The starting design was a 63-residue minibinder that lay against a phosphoesterase from Thermococcus, pairing its first strand with a target strand and resting its helix on the neighbouring surface. All structures and binding outcomes described here were computed, not measured.

Target: MKVAVVSDTHYGDKTRNLPTLLFEHLMKIQPELILHAGDITSPELLEKLEEIAPTLAVRGNVDRLNLPEEEVVEAEDVKIGMIHGHQLLSLNAHFLTLKALEMDVDVLVFGHTHRYYYDIHSLYGKKVILLNPGSPVFPRMDSPGFAVLKFSGENVGVERITFW

Starting design: MPRDRGRRRVRIERFFEDGEPRFRIIIEDDRNVVEMEAGGTFRELRRALRRALREFRRLRRRR

In silico complex, binder last:
């Protein structure tokens, strides 16, 4: 099973051009589920993503869509939490790890920074994966792209997809 | 007193029936639940997940 993880597309508020490179990669990958960590911002983008695969999204700081603040998906015994991240005092590993524990998840997906981030952190004897897929269109000091989660039993791997 | 609506939870379980892999999809919040089963291919899972999410959104909009 593959889950595509996308964030900070800003279609509507920062651009009127559809992110065709993103769509081309998603169509090749054929994920079972798409997660969007917020700052979308047009419903048209969500509709286009839904044409490729079922899509779940959370609200980012510039979104006006009626979206949940948080989402939790349990896939093949792996619990995945998703927030945009603007809700936290700081987007550092410690606060993100505390949030993952509060949500009782193995993976916390976030956005907001427009930078890819992947690391494994431990706190109170629990390990969590922290993942930011970056932005496919508006990276900040980074390559444009997204991420793919791959599941094998209780294990999950992360693959970074970059367009450059 | 206003109360926050419960967090939606999406669960995708792989299980075996008569040696054949299958998937079960459960989508729930504090007021609604949708449960669907799918065959063991990822294409069947994707189709069933799309249907389950559509049904859950319909239930939430009604009441």
């Amino acid at each position: 099973m593959k889950v595509a993880v996308v964030s900070d597309t800003h279609y509507g508020d920062k651009t009127r051009n559809l992110p065709t490179l993103l769509f081309e990669h998603l169509m090749k990958i054929q994920p079972e589920l798409i997660l969007h960590a917020g700052d979308i911002t047009s419903p048209e983008l969500l509709e286009k993503l839904e044409e490729i695969a079922p899509t779940l999204a959370v609200r980012g700081n510039v979104d006006r869509l009626n979206l949940p603040e948080e989402e939790v998906v349990e896939a093949e015994d792996v619990k995945i939490g998703m927030i945009h991240g603007h809700q936290l005092l700081s987007l550092n590993a410690h606060f993100l790890t505390l949030k993952a524990l509060e949500m009782d998840v193995d993976v916390l997906v976030f956005g907001h920074t427009h930078r890819y981030y992947y690391d494994i952190h431990s706190l109170y004897g629990k390990k969590v994966i922290l993942l930011n897929p970056g932005s496919p269109v508006f990276p900040r000091m980074d390559s444009p792209g997204f991420a793919v989660l791959k599941f094998s039993g209780e294990n999950v791997g992360v693959e970074r997809i970059t367009f450059w | 007193m206003p109360r926050d609506r419960g967090r939606r939870r999406v669960r995708i379980e792989r299980f075996f029936e008569d040696g054949e892999p299958r998937f079960r999809i459960i989508i729930e919040d504090d007021r609604n639940v949708v449960e669907m089963e799918a065959g063991g291919t990822f294409r069947e899972l994707r189709r069933a997940l799309r249907r389950a999410l559509r049904e859950f959104r319909r239930l939430r909009r009604r009441r």

On the binder's strand, Val10 and Ile12 made backbone hydrogen bonds along the target's Val72, Glu74 and Glu76, flanked by salt bridges from Arg7, Arg8 and Arg14. On its helix, Leu49 and Leu53 covered the target's Leu33, Pro54 and Leu56, while Arg46, Arg50 and Arg57 supplied polar contacts.

The first round changed Arg8 to Met and Ile12 to His, a pair predicted to impair binding severely. Arg8 had formed a salt bridge with the target's Glu71, and Ile12 had rested against the target's Met1. The variant could not be placed reliably, and either the lost charge or the polar ring could have been responsible.

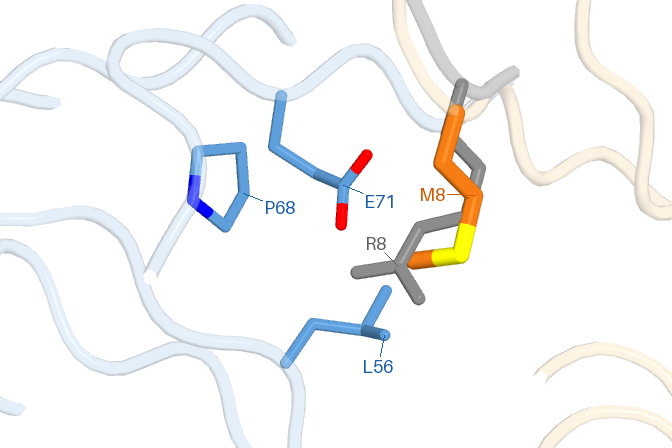
Arg8 to Met near the target's Leu56, Pro68 and Glu71, with the old side chain gray, the new one orange and target residues blue. Only one of the repeated predictions is pictured each time, with dashes for its possible hydrogen bonds; the text follows the consensus of the predictions, so the two can differ.

Ile12 to Asn with Arg46 to Leu was strongly disfavored by the calculation. Arg46 had hydrogen-bonded to the target's Gln30, which a leucine side chain cannot do, while asparagine made a hydrophobic strand position polar. No dependable binding arrangement emerged to separate these effects.

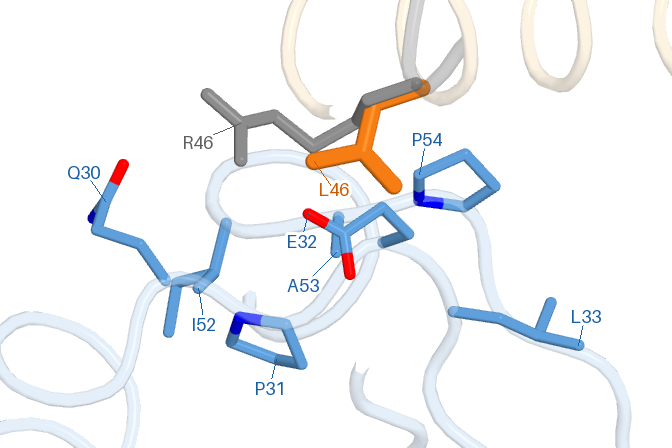
Arg46 to Leu beside the target's Gln30, Glu32 and Pro54.

Next came Arg8 to Ser and Ile12 to Leu, together predicted to be harmless but no improvement. Ser8 replaced the salt bridge to target Glu71 with a hydrogen bond. Leu12 touched target Met1 and Ala75, keeping the backbone bond to Glu74 but not Glu76. Both replacements apparently preserved enough of the original chemistry.

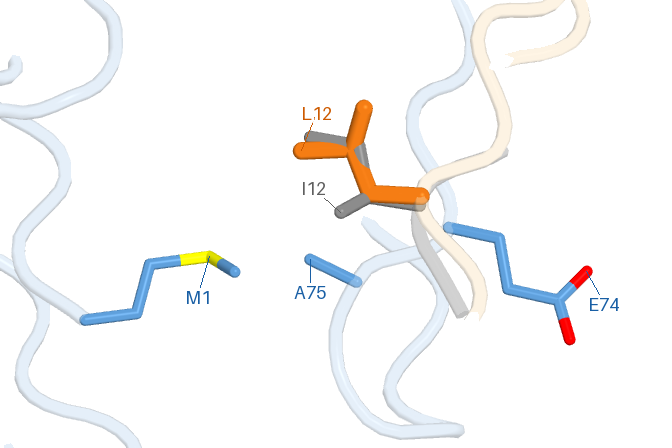
Ile12 to Leu with the target's Met1, Glu74 and Ala75.

On its own, Ile12 to Asn was expected to reduce affinity sharply. The binder no longer had a credible position on the target, so this change could account for the second round's result. Isoleucine is hydrophobic and suits strands, whereas asparagine is polar and a poor strand former, which may have undermined the backbone pairing.

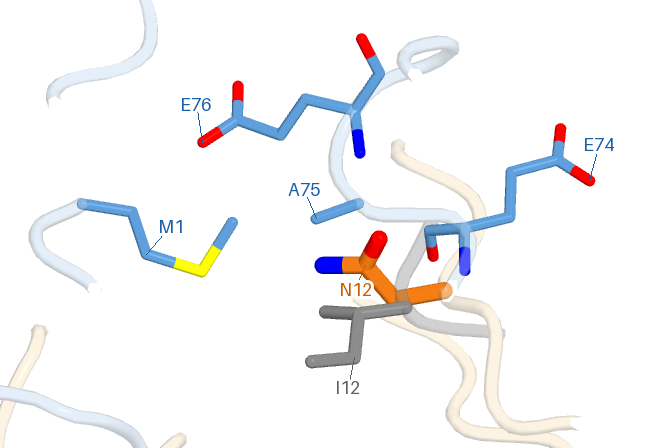
Ile12 to Asn near the target's Met1, Glu74, Ala75 and Glu76.

With Arg7 to Tyr and Val10 to Ile, the modelled interface fared about the same. Ile10 kept valine's packing against target Leu56 and Val73, as suits a similarly branched side chain. Tyr7 found no lasting partner, suggesting that arginine's salt bridge to target Glu70 was dispensable here.

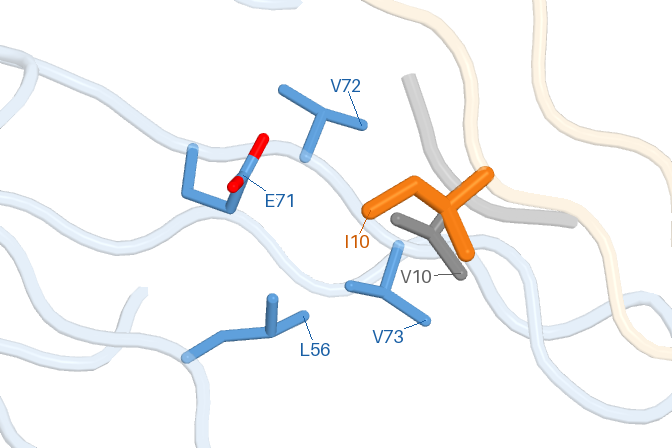
Val10 to Ile beside the target's Leu56 and Val73.

Phe23 to Tyr, on the binder's second strand, was predicted to be neutral. Either ring only grazed the target's Glu76, so the added hydroxyl probably had little to act on.

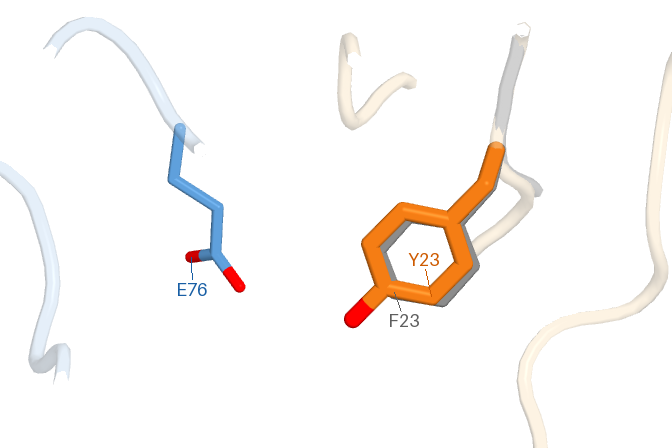
Phe23 to Tyr near the target's Glu76.

The calculation heavily disfavored Val10 to Lys combined with Ile12 to Val, and gave no trustworthy placement. Lysine brought a charge to where Val10 had met the target's nonpolar Leu56 and Val73. Burying a charge is costly, making this the likelier cause, although the shorter side chain at position 12 was not tested alone.

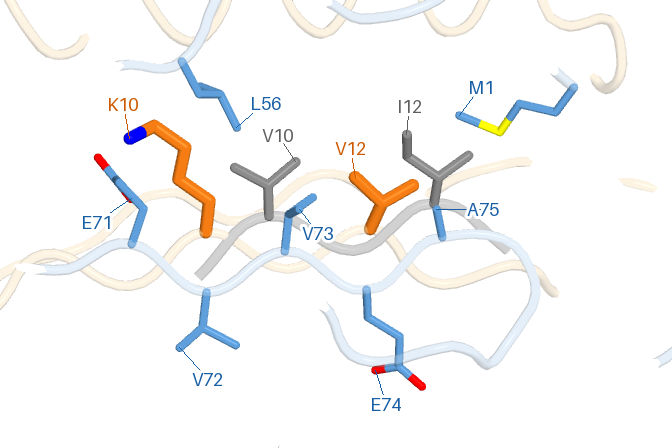
Val10 to Lys and Ile12 to Val with the target's Met1, Leu56, Val73 and Ala75.

Leu49 to His, in the helix, was predicted to be very harmful. Leucine had nestled against target Leu33 and Pro54, and with histidine the binder's position became uncertain. That hydrophobic patch probably offered a polar ring little in return for leaving water.

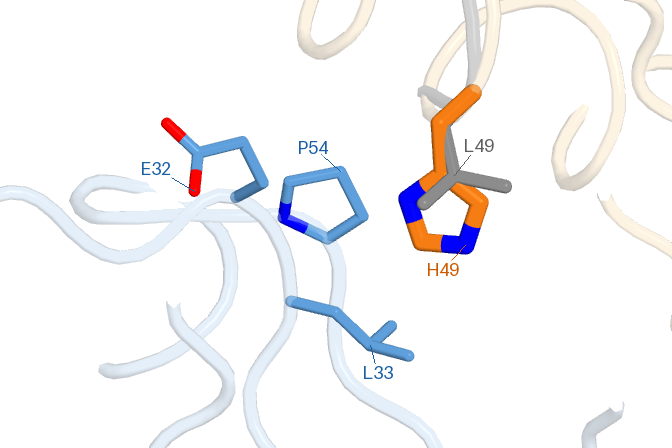
Leu49 to His near the target's Glu32, Leu33 and Pro54.

Arg7 to Met left expected affinity essentially unchanged. Methionine stayed against target Val72 but gave up the salt bridge to Glu70, again suggesting that this charge pair added little. The starting design remained the running best.

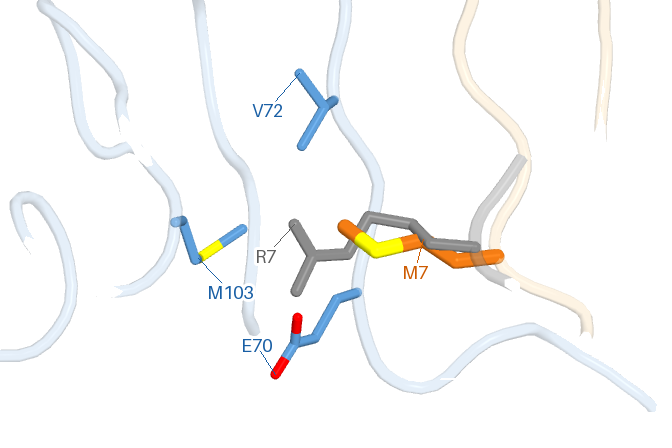
Arg7 to Met with the target's Glu70, Val72 and Met103.

Phe42 to Leu and Arg50 to Met, both in the helix, were together predicted to improve binding. Leu42 kept contact with target Glu32 but lost Met1. Met50 stayed against target Pro54 and packed against target Glu50, whose backbone arginine had hydrogen-bonded. Elsewhere, the binder's Gly6 gained a backbone bond to target Glu69, while Ile12 lost its bond to target Glu76. The binder may have settled differently, though neither change could be credited alone. Both were carried forward in the new running best.

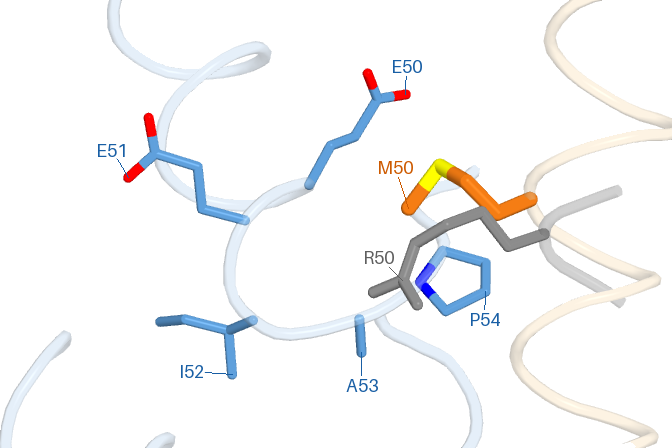
Arg50 to Met beside the target's Glu50, Ala53 and Pro54.

On that background, Arg46 to Asn was predicted to be harmful. Contact with target Pro54 survived, but the hydrogen bond to Gln30 disappeared, plausibly because asparagine was too short to reach that target loop.

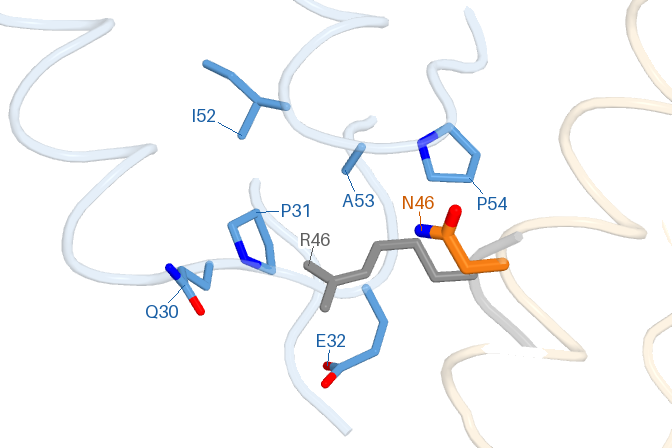
Arg46 to Asn near the target's Gln30, Pro31 and Pro54.

When Asp4 to Leu was paired with Val10 to Phe, the modelled interface deteriorated. Position 4, in a loop, had no persistent target contact before or after. Phe10 still met target Leu56 and Val73 but lost the backbone bond to Val72, and the binder's Gly6 let go of target Glu69. The bulky ring may have disturbed the strand pairing, although the loop change could also have mattered.

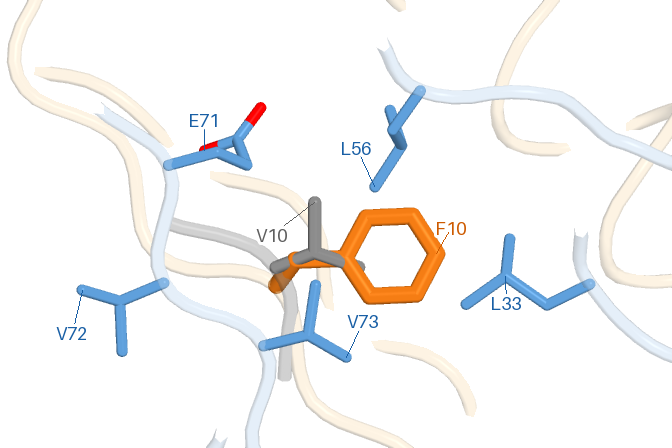
Val10 to Phe with the target's Leu33, Leu56, Val72 and Val73.

Leu53 to Met was expected to reduce affinity. From the helix, methionine reached beyond target Leu56 to Pro54 and Thr55, yet the binder lost Gly6's bond to target Glu69 and Arg7's packing against target Glu70. Extra local contact seemed to come at the expense of fit elsewhere.

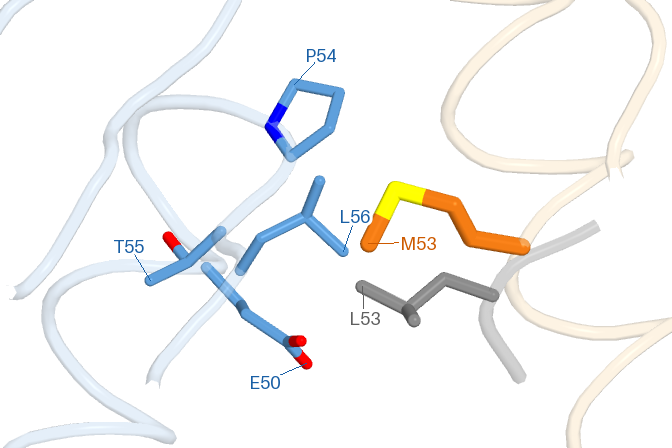
Leu53 to Met beside the target's Pro54, Thr55 and Leu56.

Another round combined Arg7 to Lys with Val10 to Phe and was disfavored by the calculation. In the running best, Arg7 formed salt bridges with target Glu70 and Glu102, whereas Lys7 held no stable contact. Phe10 retained valine's contacts, but the binder's Gly6 and Arg8 lost backbone bonds to the target. Either change could have loosened this end of the strand.

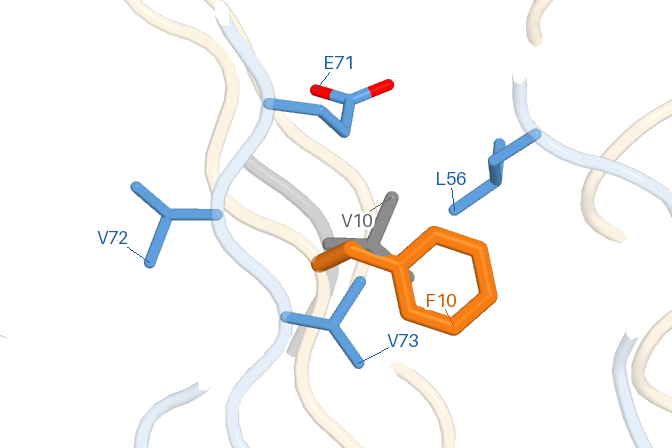
Val10 to Phe near the target's Leu56, Glu71 and Val73.

Leu45 to Ser with Arg60 to Leu was predicted to be harmless, without displacing the running best. Both helix positions were peripheral: Leu45 had only brushed target Met1, a contact serine dropped, and position 60 skimmed target Asn66 with either side chain. Losses elsewhere, including Arg46's hydrogen bond to target Gln30, carried no evident cost, which the contacts did not explain.

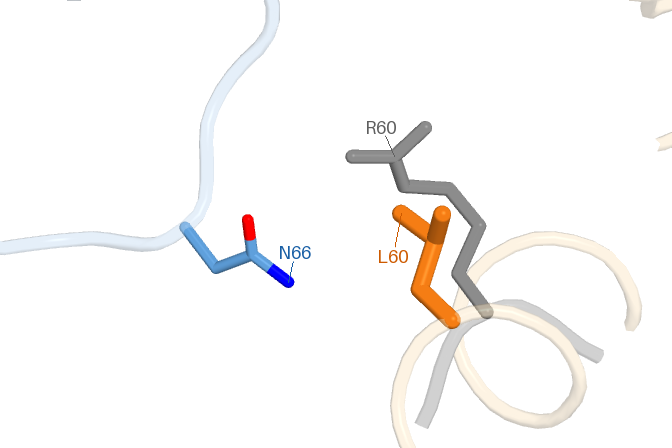
Arg60 to Leu beside the target's Asn66.

Under Leu53 to Phe, the modelled interface deteriorated greatly. The ring touched target Leu33 and Pro54 as well as Leu56, but the binder's Gly6 and Arg7 lost the same contacts as with methionine. Taken together, these variants suggested that a larger side chain here shifted the binder out of its preferred seat.

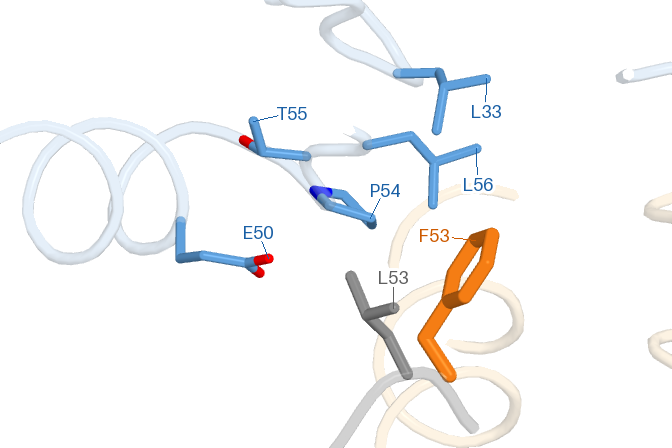
Leu53 to Phe with the target's Leu33, Pro54 and Leu56.

Arg46 to Lys was expected to enhance affinity. Lysine kept the contacts with target Gln30 and Pro54, added hydrogen bonds to the backbones of Pro31 and Ile52, and lay against Glu32 and Ala53. Its compact charged tip probably fitted among the backbone carbonyls better than arginine's broad one, with a reach that asparagine lacked. The binder's Leu42 also gained contact with target Met1, and the change was kept.

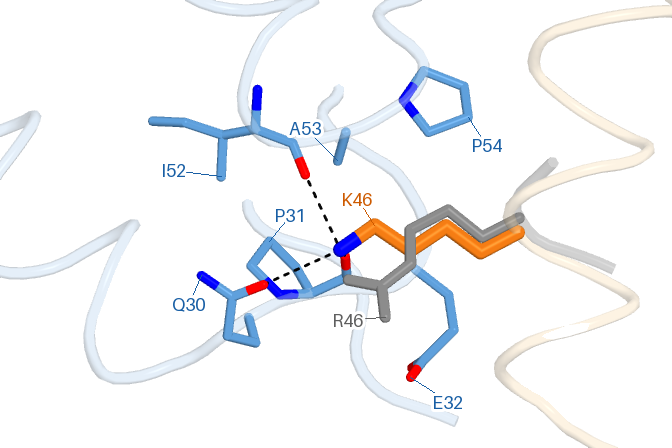
Arg46 to Lys among the target's Gln30, Pro31, Glu32, Ile52 and Pro54.

The best design overall carried Phe42 to Leu, Arg46 to Lys and Arg50 to Met, and was predicted to bind far better than the starting design.

Final design: MPRDRGRRRVRIERFFEDGEPRFRIIIEDDRNVVEMEAGGTLRELKRALMRALREFRRLRRRR

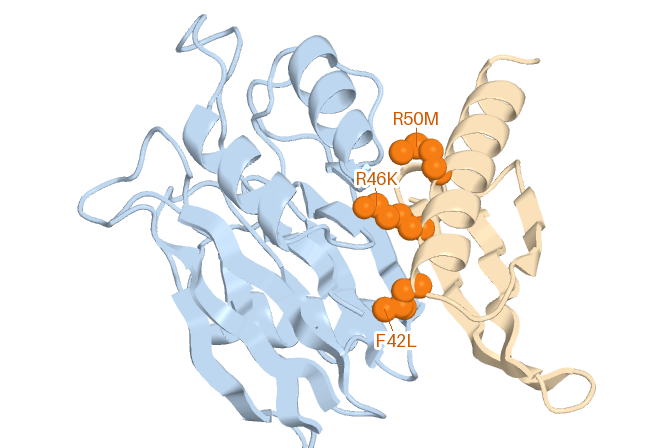
The whole final complex, with the target pale blue, the binder pale orange and side chains that differ from the start as orange spheres.

For this target, the predictions favored a binder strand paired with the target's backbone from Glu69 to Glu74, supported by modest hydrophobic side chains: valine or isoleucine at binder position 10, and isoleucine or leucine at 12. On the helix, they favored leucine at 49 and 53 over the target's Pro54 and Leu56, lysine at 46 to reach the target's Gln30 loop, and Leu42 together with Met50. Binder positions 23, 45 and 60 tolerated the changes tried, as did 7 and 8 in some variants of the starting design.

The calculation disfavored asparagine at binder positions 12 and 46, histidine at 49 and larger side chains at 53. Lysine or phenylalanine at 10 also looked worth avoiding, though each appeared only alongside another change. Overall, the predictions favored side chains that fitted their own patch while letting strand and helix sit on the target together.